# An antibody Fv against a DUF4398 domain-containing protein

The surface this binder covers is helical, with acidic side chains and arginines set among small, uncharged residues. It belongs to a DUF4398 domain-containing protein from Arthrobacter. Nothing here has been measured: structures and outcomes alike are computed predictions.

Target sequence: MSRLRMVSVAAVLLAGTALTGCESAGLEPGTAEELQGEVSAVTEAASAGRYQEALQDLDDLTVRLETATRQGEVSANRGQRIGEAIDAVRLSLETEISLQK

Starting binder: VH: QVQLVQSGAEVKKPGASVKVSCKAFGYNLKVYSIHWVRQAPGQGLEWVGWIFPSDGDTNYAQKFQGRVTMTRDTSISTAYMELSRLRSDDTAVYYCARAKRVAPQPGTLEYWGQGTMVTVSS VL: DIQMTQSPSSVSASVGDRVTIACRASQSIDDNLNWYQQRPGKAPQLLIYAASSLQSGVPSRFSGSGSGTDFTLTINSLQPEDFATYYCQQNYSEPITFGGGTKLEIK

Folding the sequences together gives this model.
Amino acid sequence: MSRLRMVSVAAVLLAGTALTGCESAGLEPGTAEELQGEVSAVTEAASAGRYQEALQDLDDLTVRLETATRQGEVSANRGQRIGEAIDAVRLSLETEISLQK
Amino acid sequence: QVQLVQSGAEVKKPGASVKVSCKAFGYNLKVYSIHWVRQAPGQGLEWVGWIFPSDGDTNYAQKFQGRVTMTRDTSISTAYMELSRLRSDDTAVYYCARAKRVAPQPGTLEYWGQGTMVTVSS
Amino acid sequence: DIQMTQSPSSVSASVGDRVTIACRASQSIDDNLNWYQQRPGKAPQLLIYAASSLQSGVPSRFSGSGSGTDFTLTINSLQPEDFATYYCQQNYSEPITFGGGTKLEIK
């Protein structure tokens, strides 16, 4: 797997969390900041080829998203879109980790 | 490859308790809810509840409230379901299953353990 | 609680047939409907999620349709390995509930 593919999937994560208009109303500001910070951590580790670290960071993002959605801090629609992006990135990271062995 | 491996069959007397384990392989246990579903011999599927292993939060079907406890030990990637005050109509195969997505909805159950037969006989 | 009613409770069909299994929810569940296959002595396996989305690795002869209260699982060109019991399940609200199952017998 190339780093270009990992960067593209990370960019999808950033786009999924950087929303405008009515979706801003469905995402609490403190929660948005936390999620964006965790996306940045995943993106940085993945672009550097540190795939196991990126997967750990993605796990933290996943847990925070699930908790935030259960508590109503993220709308169901936004949670679904972010979750789909997470799933795509997770598959890519797991593939890269598998290939390193 | 995601895999859920459950503890072996149990035979119990009425009034006893049983604790079934579910060990997760191939993913981080803490990031997905684990659901428990049971199936009495020759019968359909019945949802027992879920646990979110990261924080230990749980939700149980009302039928089991007060008798079921779901726990986890993330250091050994294992979820548990304990059912107390057993009676003969608790005889069933108990499955653990991982939700497909972390999404805000109740579970779509993507990966299933092999099941644990619990037999309650007087 | 949302009740899920499956029909028929059993069906016999030949290899190559098209089989349709119905599932009805007691209230609208939008597209929050999953289908599972359970072969004898095995754990259930996810076939269809979100009413019509095919789970990875499931043959394309399986399809799901419907929304609201009425849903259908269709198996085109039935194969011998399709002998199993099929369950629908809503994940619209807790408690999660399953249909009573449809046993498919191959003759």

Binder residues are marked VH or VL and numbered sequentially along each chain; unmarked residues belong to the target. Each design is built on, and compared with, the best so far, called the template.

At the start, VH Asn28 hydrogen-bonds to Asp59, VH Lys30 pairs with Asp60, VH Val31 rests against Asp59 and Thr62, and VH Tyr32 hydrogen-bonds to Arg90. VH Phe52 and VH Ser54 meet Val63, while salt bridges join VH Asp55 and VH Asp57 to Arg70, and VH Arg101 to Asp87.

## The CDR-H3 loop

Would a design with VH Ala103 to Gly be preferred over the template for engaging the target?

Prediction: No, the template binds far better. The alanine has no steady target contact, yet with glycine the binder cannot be placed reliably. The contacts do not explain this loss.

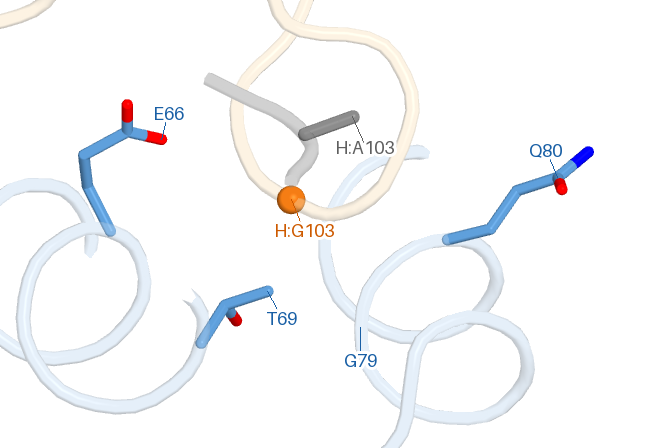
VH Ala103 to Gly near Glu66, Thr69, Gly79 and Gln80, with the old side chain gray, the new residue orange and the target's residues blue. Here and below, any dashes link polar atoms that lie close in one sampled model; the description keeps to bonds found in a majority of the models.

What is your verdict on VH Arg101 to His: a help, a hindrance, or neither?

Prediction: Neither, really. The salt bridge to Asp87 becomes a hydrogen bond to the same residue, suggesting that a full charge pair is dispensable here. The template is unchanged.

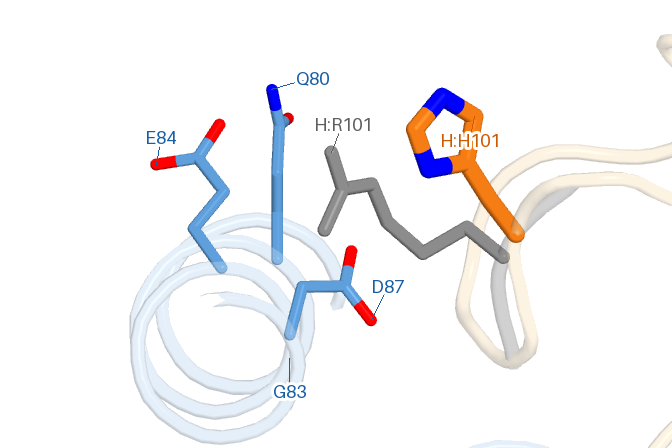
VH Arg101 to His, with Gln80, Gly83, Glu84 and Asp87.

## The patch around Val63

Do VH Phe52 to Gln and VH Ser54 to Phe together make the binder stick better?

Prediction: No, they make binding worse. In the template's CDR-H2, the phenylalanine lies across Val63, Glu66 and Arg70, and the serine touches Val63. Relocating the ring leaves no dependable pose, and either substitution could be responsible.

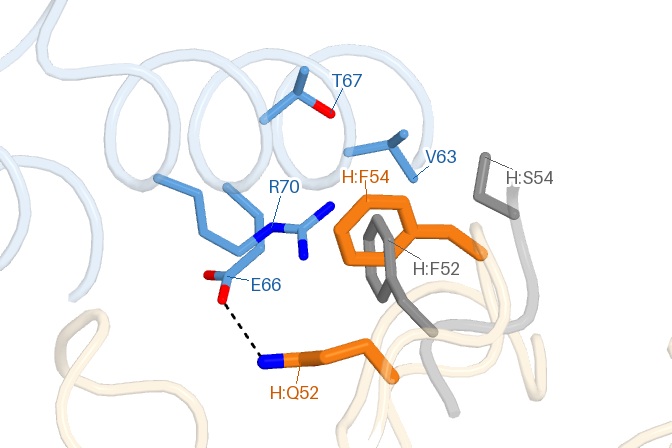
VH Phe52 to Gln and VH Ser54 to Phe, with Val63, Glu66, Thr67 and Arg70.

If you tried VH Ser54 to Leu alone, what would you anticipate?

Prediction: A decline in binding. Leucine might seem a natural partner for Val63, but the serine's contact gives way to an uncertain placement of the binder. There may be room here only for a small side chain.

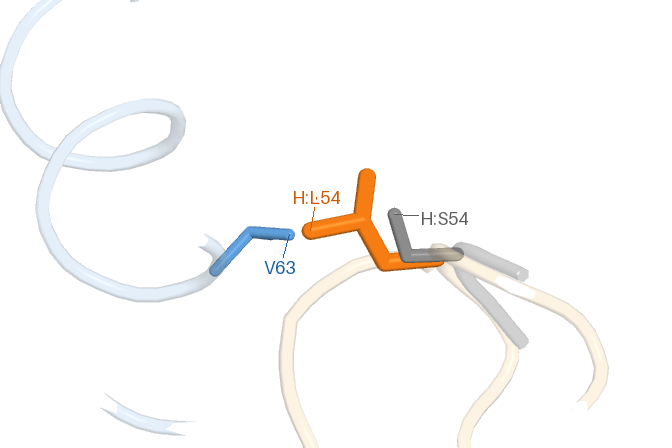
VH Ser54 to Leu beside Val63, with the variant laid onto the template's pose.

Would VH Val31 to Lys, in CDR-H1, be preferred over the template?

Prediction: No, the template binds far better. Valine fits against Asp59 and Thr62. Lysine could in principle pair with the aspartate, but no convincing complex emerges, so compact shape probably matters more than complementary charge.

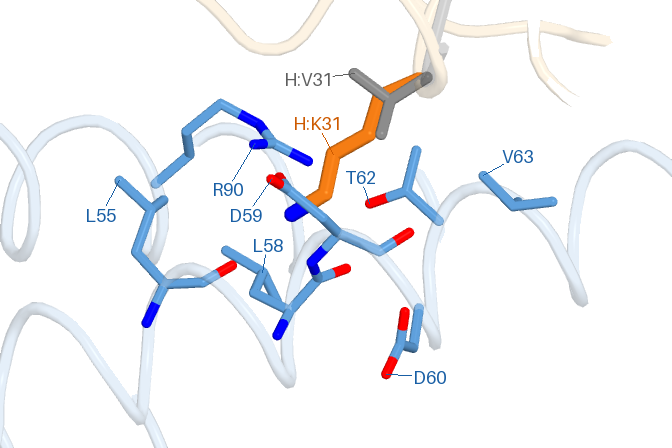
VH Val31 to Lys laid onto the template's pose, near Asp59, Asp60, Thr62 and Val63.

## CDR-H3 and the surface around Glu66

How do you judge VH Ala103 to Gly combined with VH Pro104 to Gly: help, hindrance, or neither?

Prediction: A help, and this becomes the template. The proline only grazes Ala76 and Gln80, and the glycine pair only grazes Gly79 and Gln80. The gains lie next door: VH Arg101 settles against Gly83, while VH Val102 meets Thr69 and makes a backbone hydrogen bond to Glu66. VH Tyr32 loses its bond to Arg90.

A more flexible loop may let those neighbours seat better. The first substitution fares badly alone and the second is never tested alone, so the credit belongs to the pair.

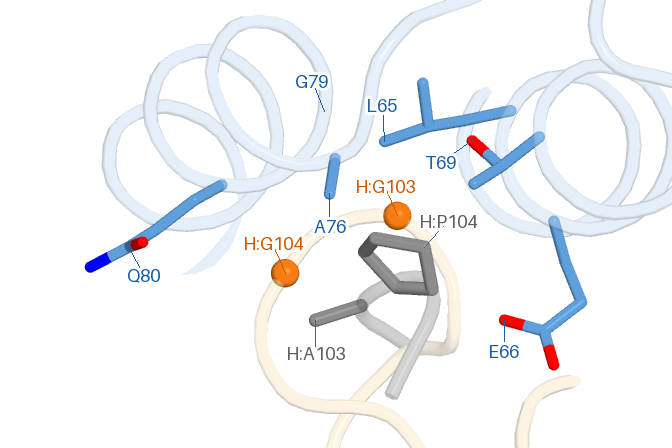
VH Ala103 to Gly and VH Pro104 to Gly, with Glu66, Thr69, Ala76, Gly79 and Gln80.

Does the binder hold on better with VH Ser33 to Asn and VH Val102 to Pro?

Prediction: No, binding stays roughly where it is. The asparagine loses the serine's faint touch on Glu66. The proline still leans on Glu66 but, lacking an amide hydrogen, cannot donate a backbone hydrogen bond, and the Thr69 contact goes too. A salt bridge gained between VH Lys30 and Asp60 may compensate. Neither substitution is kept.

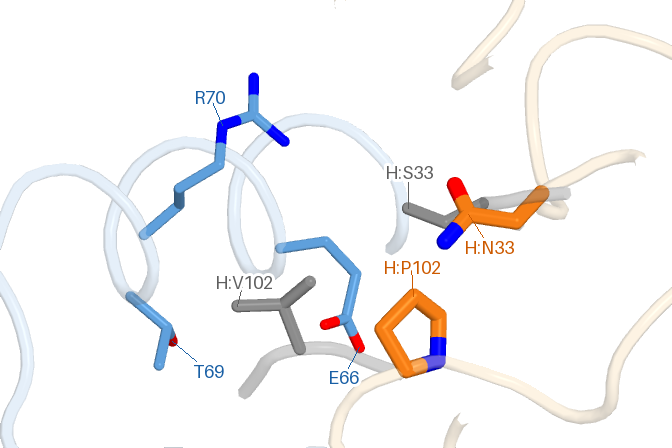
VH Val102 to Pro and VH Ser33 to Asn, with Glu66, Thr69 and Arg70.

## Along the helix from Asp59 to Arg70

What would you expect from VH Val31 to Gln together with VH Asp57 to Trp?

Prediction: A large decline in binding. The design replaces both the valine against Asp59 and Thr62 and an aspartate paired with Arg70, and it finds no trustworthy pose. This comparison alone cannot apportion the blame.

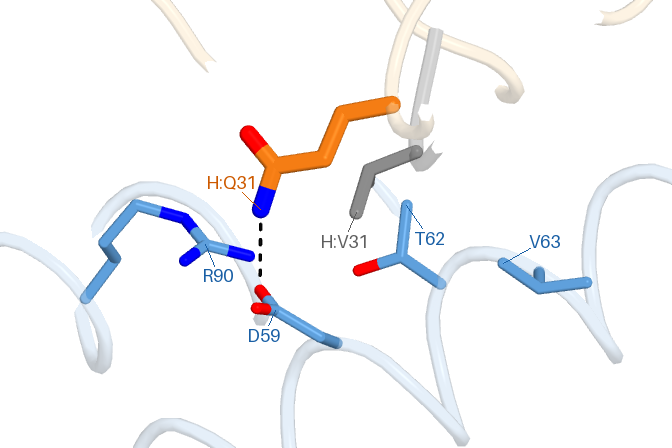
VH Val31 to Gln, with Asp59, Thr62, Val63 and Arg90.

Would VH Phe52 to Glu engage the target better than the template does?

Prediction: No, the template binds better. Glutamate might attract Arg70, but it also puts negative charge near Glu66 and removes the ring covering Val63. The pose is uncertain, so these remain plausible causes only.

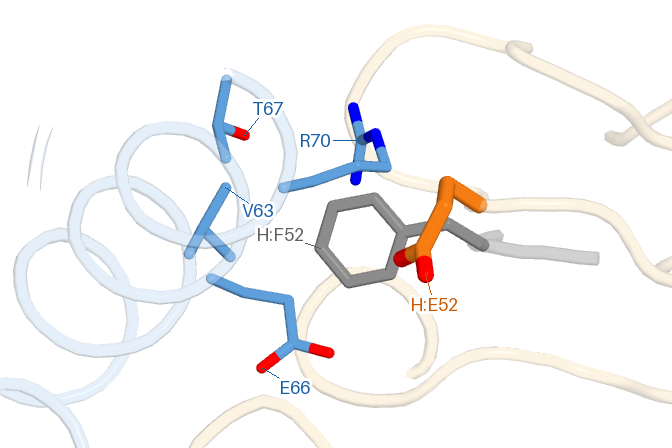
VH Phe52 to Glu, with Val63, Glu66, Thr67 and Arg70.

Are VH Ser33 to Pro and VH Ser54 to Met a help, a hindrance, or neither?

Prediction: A severe hindrance. The serines brush Glu66 and contact Val63, respectively, and their replacements leave the binder without a reliable position. Methionine may crowd the site, as suspected for leucine, and proline may distort CDR-H1, but the effects cannot be separated.

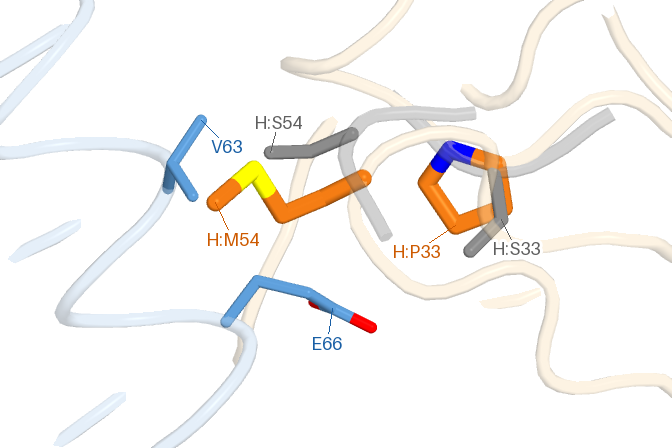
VH Ser54 to Met and VH Ser33 to Pro, with Val63 and Glu66.

Does VH Gly103 to Asp make the binder stick better?

Prediction: No, it makes binding worse. Aspartate keeps the glancing contacts with Gly79 and Gln80 and adds one with Thr69. Although VH Tyr32 regains Arg90, VH Arg101 loses a hydrogen bond to the Gly83 backbone, and VH Val102 loses both its Glu66 bond and its Thr69 contact. The added side chain seems to unseat its CDR-H3 neighbours.

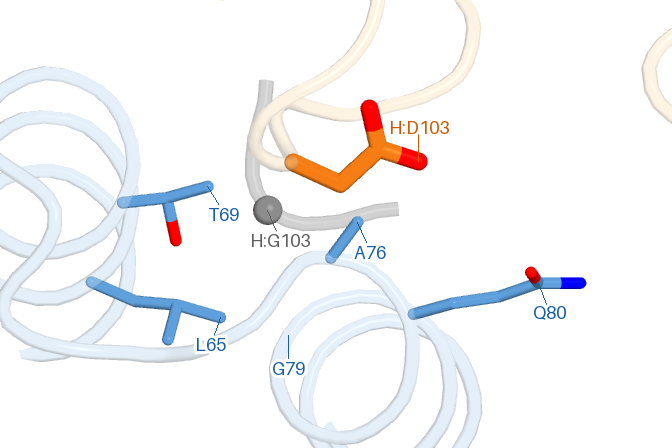
VH Gly103 to Asp, with Thr69, Gly79 and Gln80.

If you tried VH Phe52 to Lys, what outcome would you anticipate?

Prediction: A steep decline in binding. The ring's contacts with Val63, Glu66 and Arg70 give way to no credible pose. Since both charges fare poorly here, as does the design containing glutamine, the site appears to favor a broad, nonpolar face.

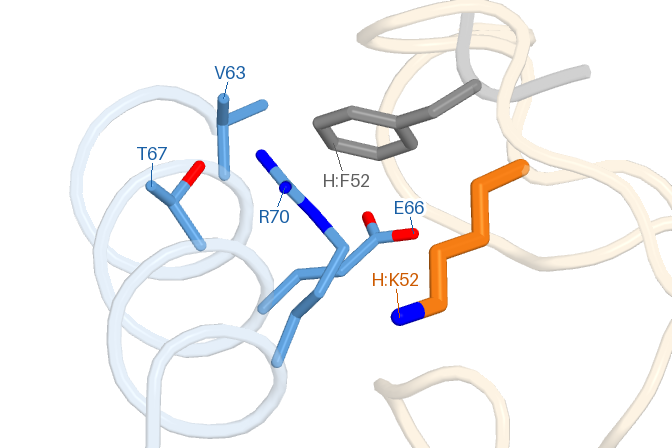
VH Phe52 to Lys, with Val63, Glu66, Thr67 and Arg70.

## Around Arg70 and Asp87

Would VH Asp57 to Trp on its own be preferred over the template?

Prediction: Yes, it binds better, and it becomes the template. Tryptophan trades the salt bridge for packing against Arg70, even as VH Phe52 loses that arginine and VH Val102 loses its bond to Glu66. An indole is a good partner for arginine's flat, charged group, which may explain the gain. The earlier loss with this same tryptophan now points to VH Val31 to Gln.

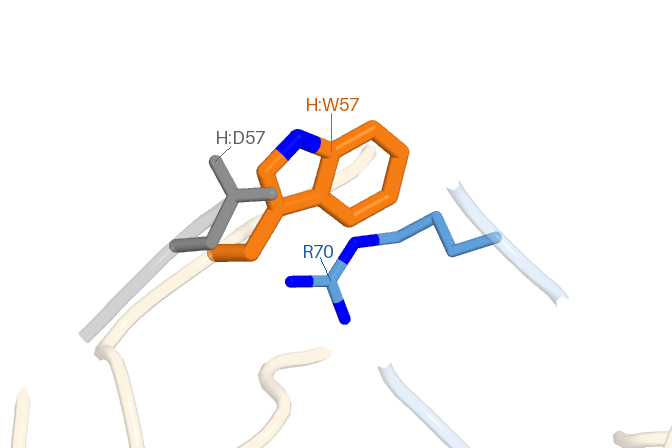
VH Asp57 to Trp beside Arg70.

What is your verdict on VH Asp55 to Thr with VH Arg101 to Pro?

Prediction: A major hindrance to binding. The design gives up the aspartate's salt bridge to Arg70, along with the arginine's contacts with Thr62, Gly83 and Asp87, and cannot be placed with confidence. Lost charge pairing, a loop constrained by proline, or both could be at fault.

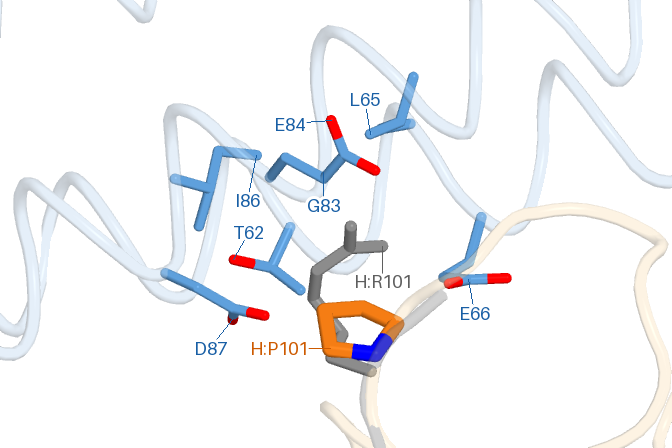
VH Arg101 to Pro, with Thr62, Glu66, Gly83 and Asp87.

Do VH Trp57 to Glu and VL Ala51 to Ser tighten the binder's hold?

Prediction: No, they weaken it. Glutamate lies against Arg70 and forms a salt bridge with it, while the VL position, in CDR-L2, has no steady target contact before or after. Losing the indole is therefore the likelier cause, though it is not isolated.

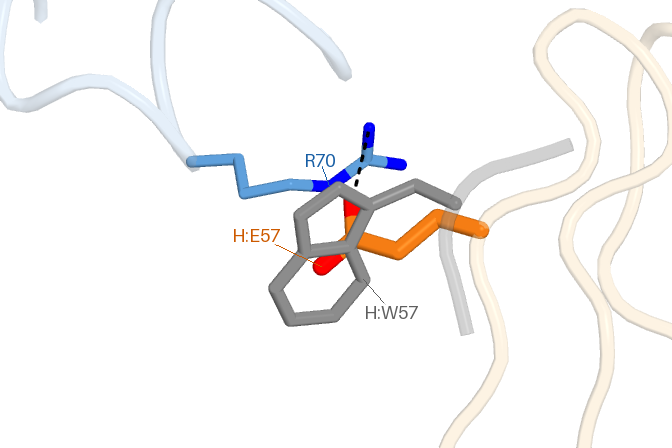
VH Trp57 to Glu beside Arg70.

What would you anticipate from VH Arg101 to Gly?

Prediction: An improvement in binding, and the substitution is kept. Arginine rests on Thr62 and Gly83, hydrogen-bonds to the Gly83 backbone and pairs with Asp87, whereas glycine merely brushes Glu66. But the pose shifts, and VH Val102 gains Leu65 and Gly79 while recovering its backbone bond to Glu66. As histidine already suggests, the salt bridge seems expendable, and removing the long side chain may let the valine settle closer.

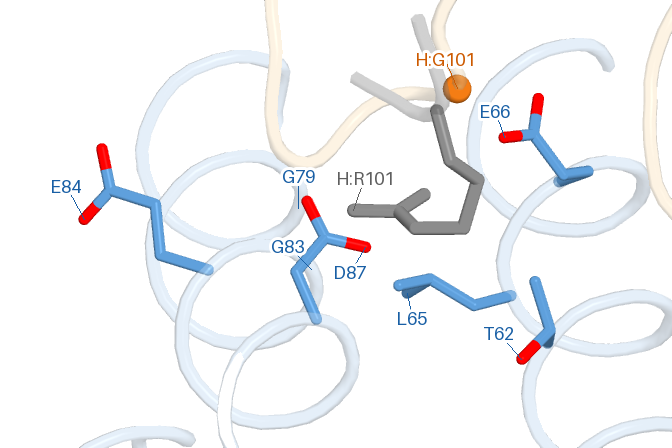
VH Arg101 to Gly, with Thr62, Leu65, Glu66, Gly79, Gly83 and Asp87.

## The whole interface

The best design overall carries VH Asp57 to Trp, VH Arg101 to Gly, VH Ala103 to Gly and VH Pro104 to Gly. It is predicted to bind far better than the start, with moderate confidence in the modelled interface.

Final binder: VH: QVQLVQSGAEVKKPGASVKVSCKAFGYNLKVYSIHWVRQAPGQGLEWVGWIFPSDGWTNYAQKFQGRVTMTRDTSISTAYMELSRLRSDDTAVYYCARAKGVGGQPGTLEYWGQGTMVTVSS VL: DIQMTQSPSSVSASVGDRVTIACRASQSIDDNLNWYQQRPGKAPQLLIYAASSLQSGVPSRFSGSGSGTDFTLTINSLQPEDFATYYCQQNYSEPITFGGGTKLEIK

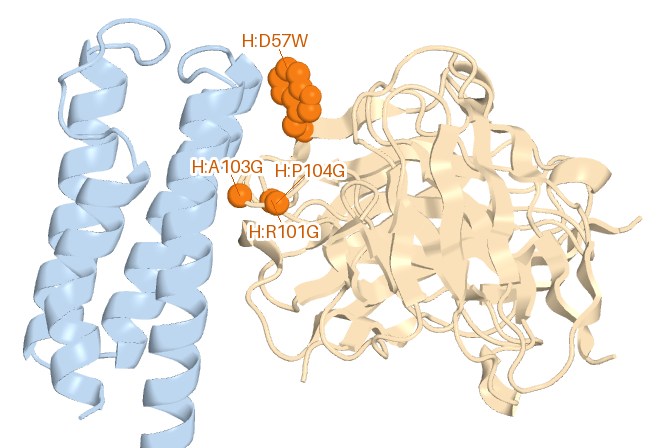
The final complex, with the target pale blue, the binder pale orange and the side chains that differ from the start as orange spheres.

What does this target want from a binder? The predictions favor an interface carried by VH. In CDR-H1, compact VH Val31 sits against Asp59 and Thr62, flanked by hydrogen bonds from VH Asn28 to Asp59 and VH Tyr32 to Arg90. In CDR-H2, aromatic VH Phe52 covers Val63, Glu66 and Thr67 beside a small VH Ser54, and Arg70 receives both an acid, VH Asp55, and a ring, VH Trp57. In CDR-H3, glycines surround VH Val102, which contacts Leu65, Glu66, Thr69 and Gly79 and offers its backbone to Glu66.

The predictions disfavor long polar side chains at VH 31, charge at VH 52, bulk at VH 54 and aspartate at VH 103, as well as glycine at VH 103 while VH Pro104 remains. On this surface, they generally favor close packing over an extra charge pair.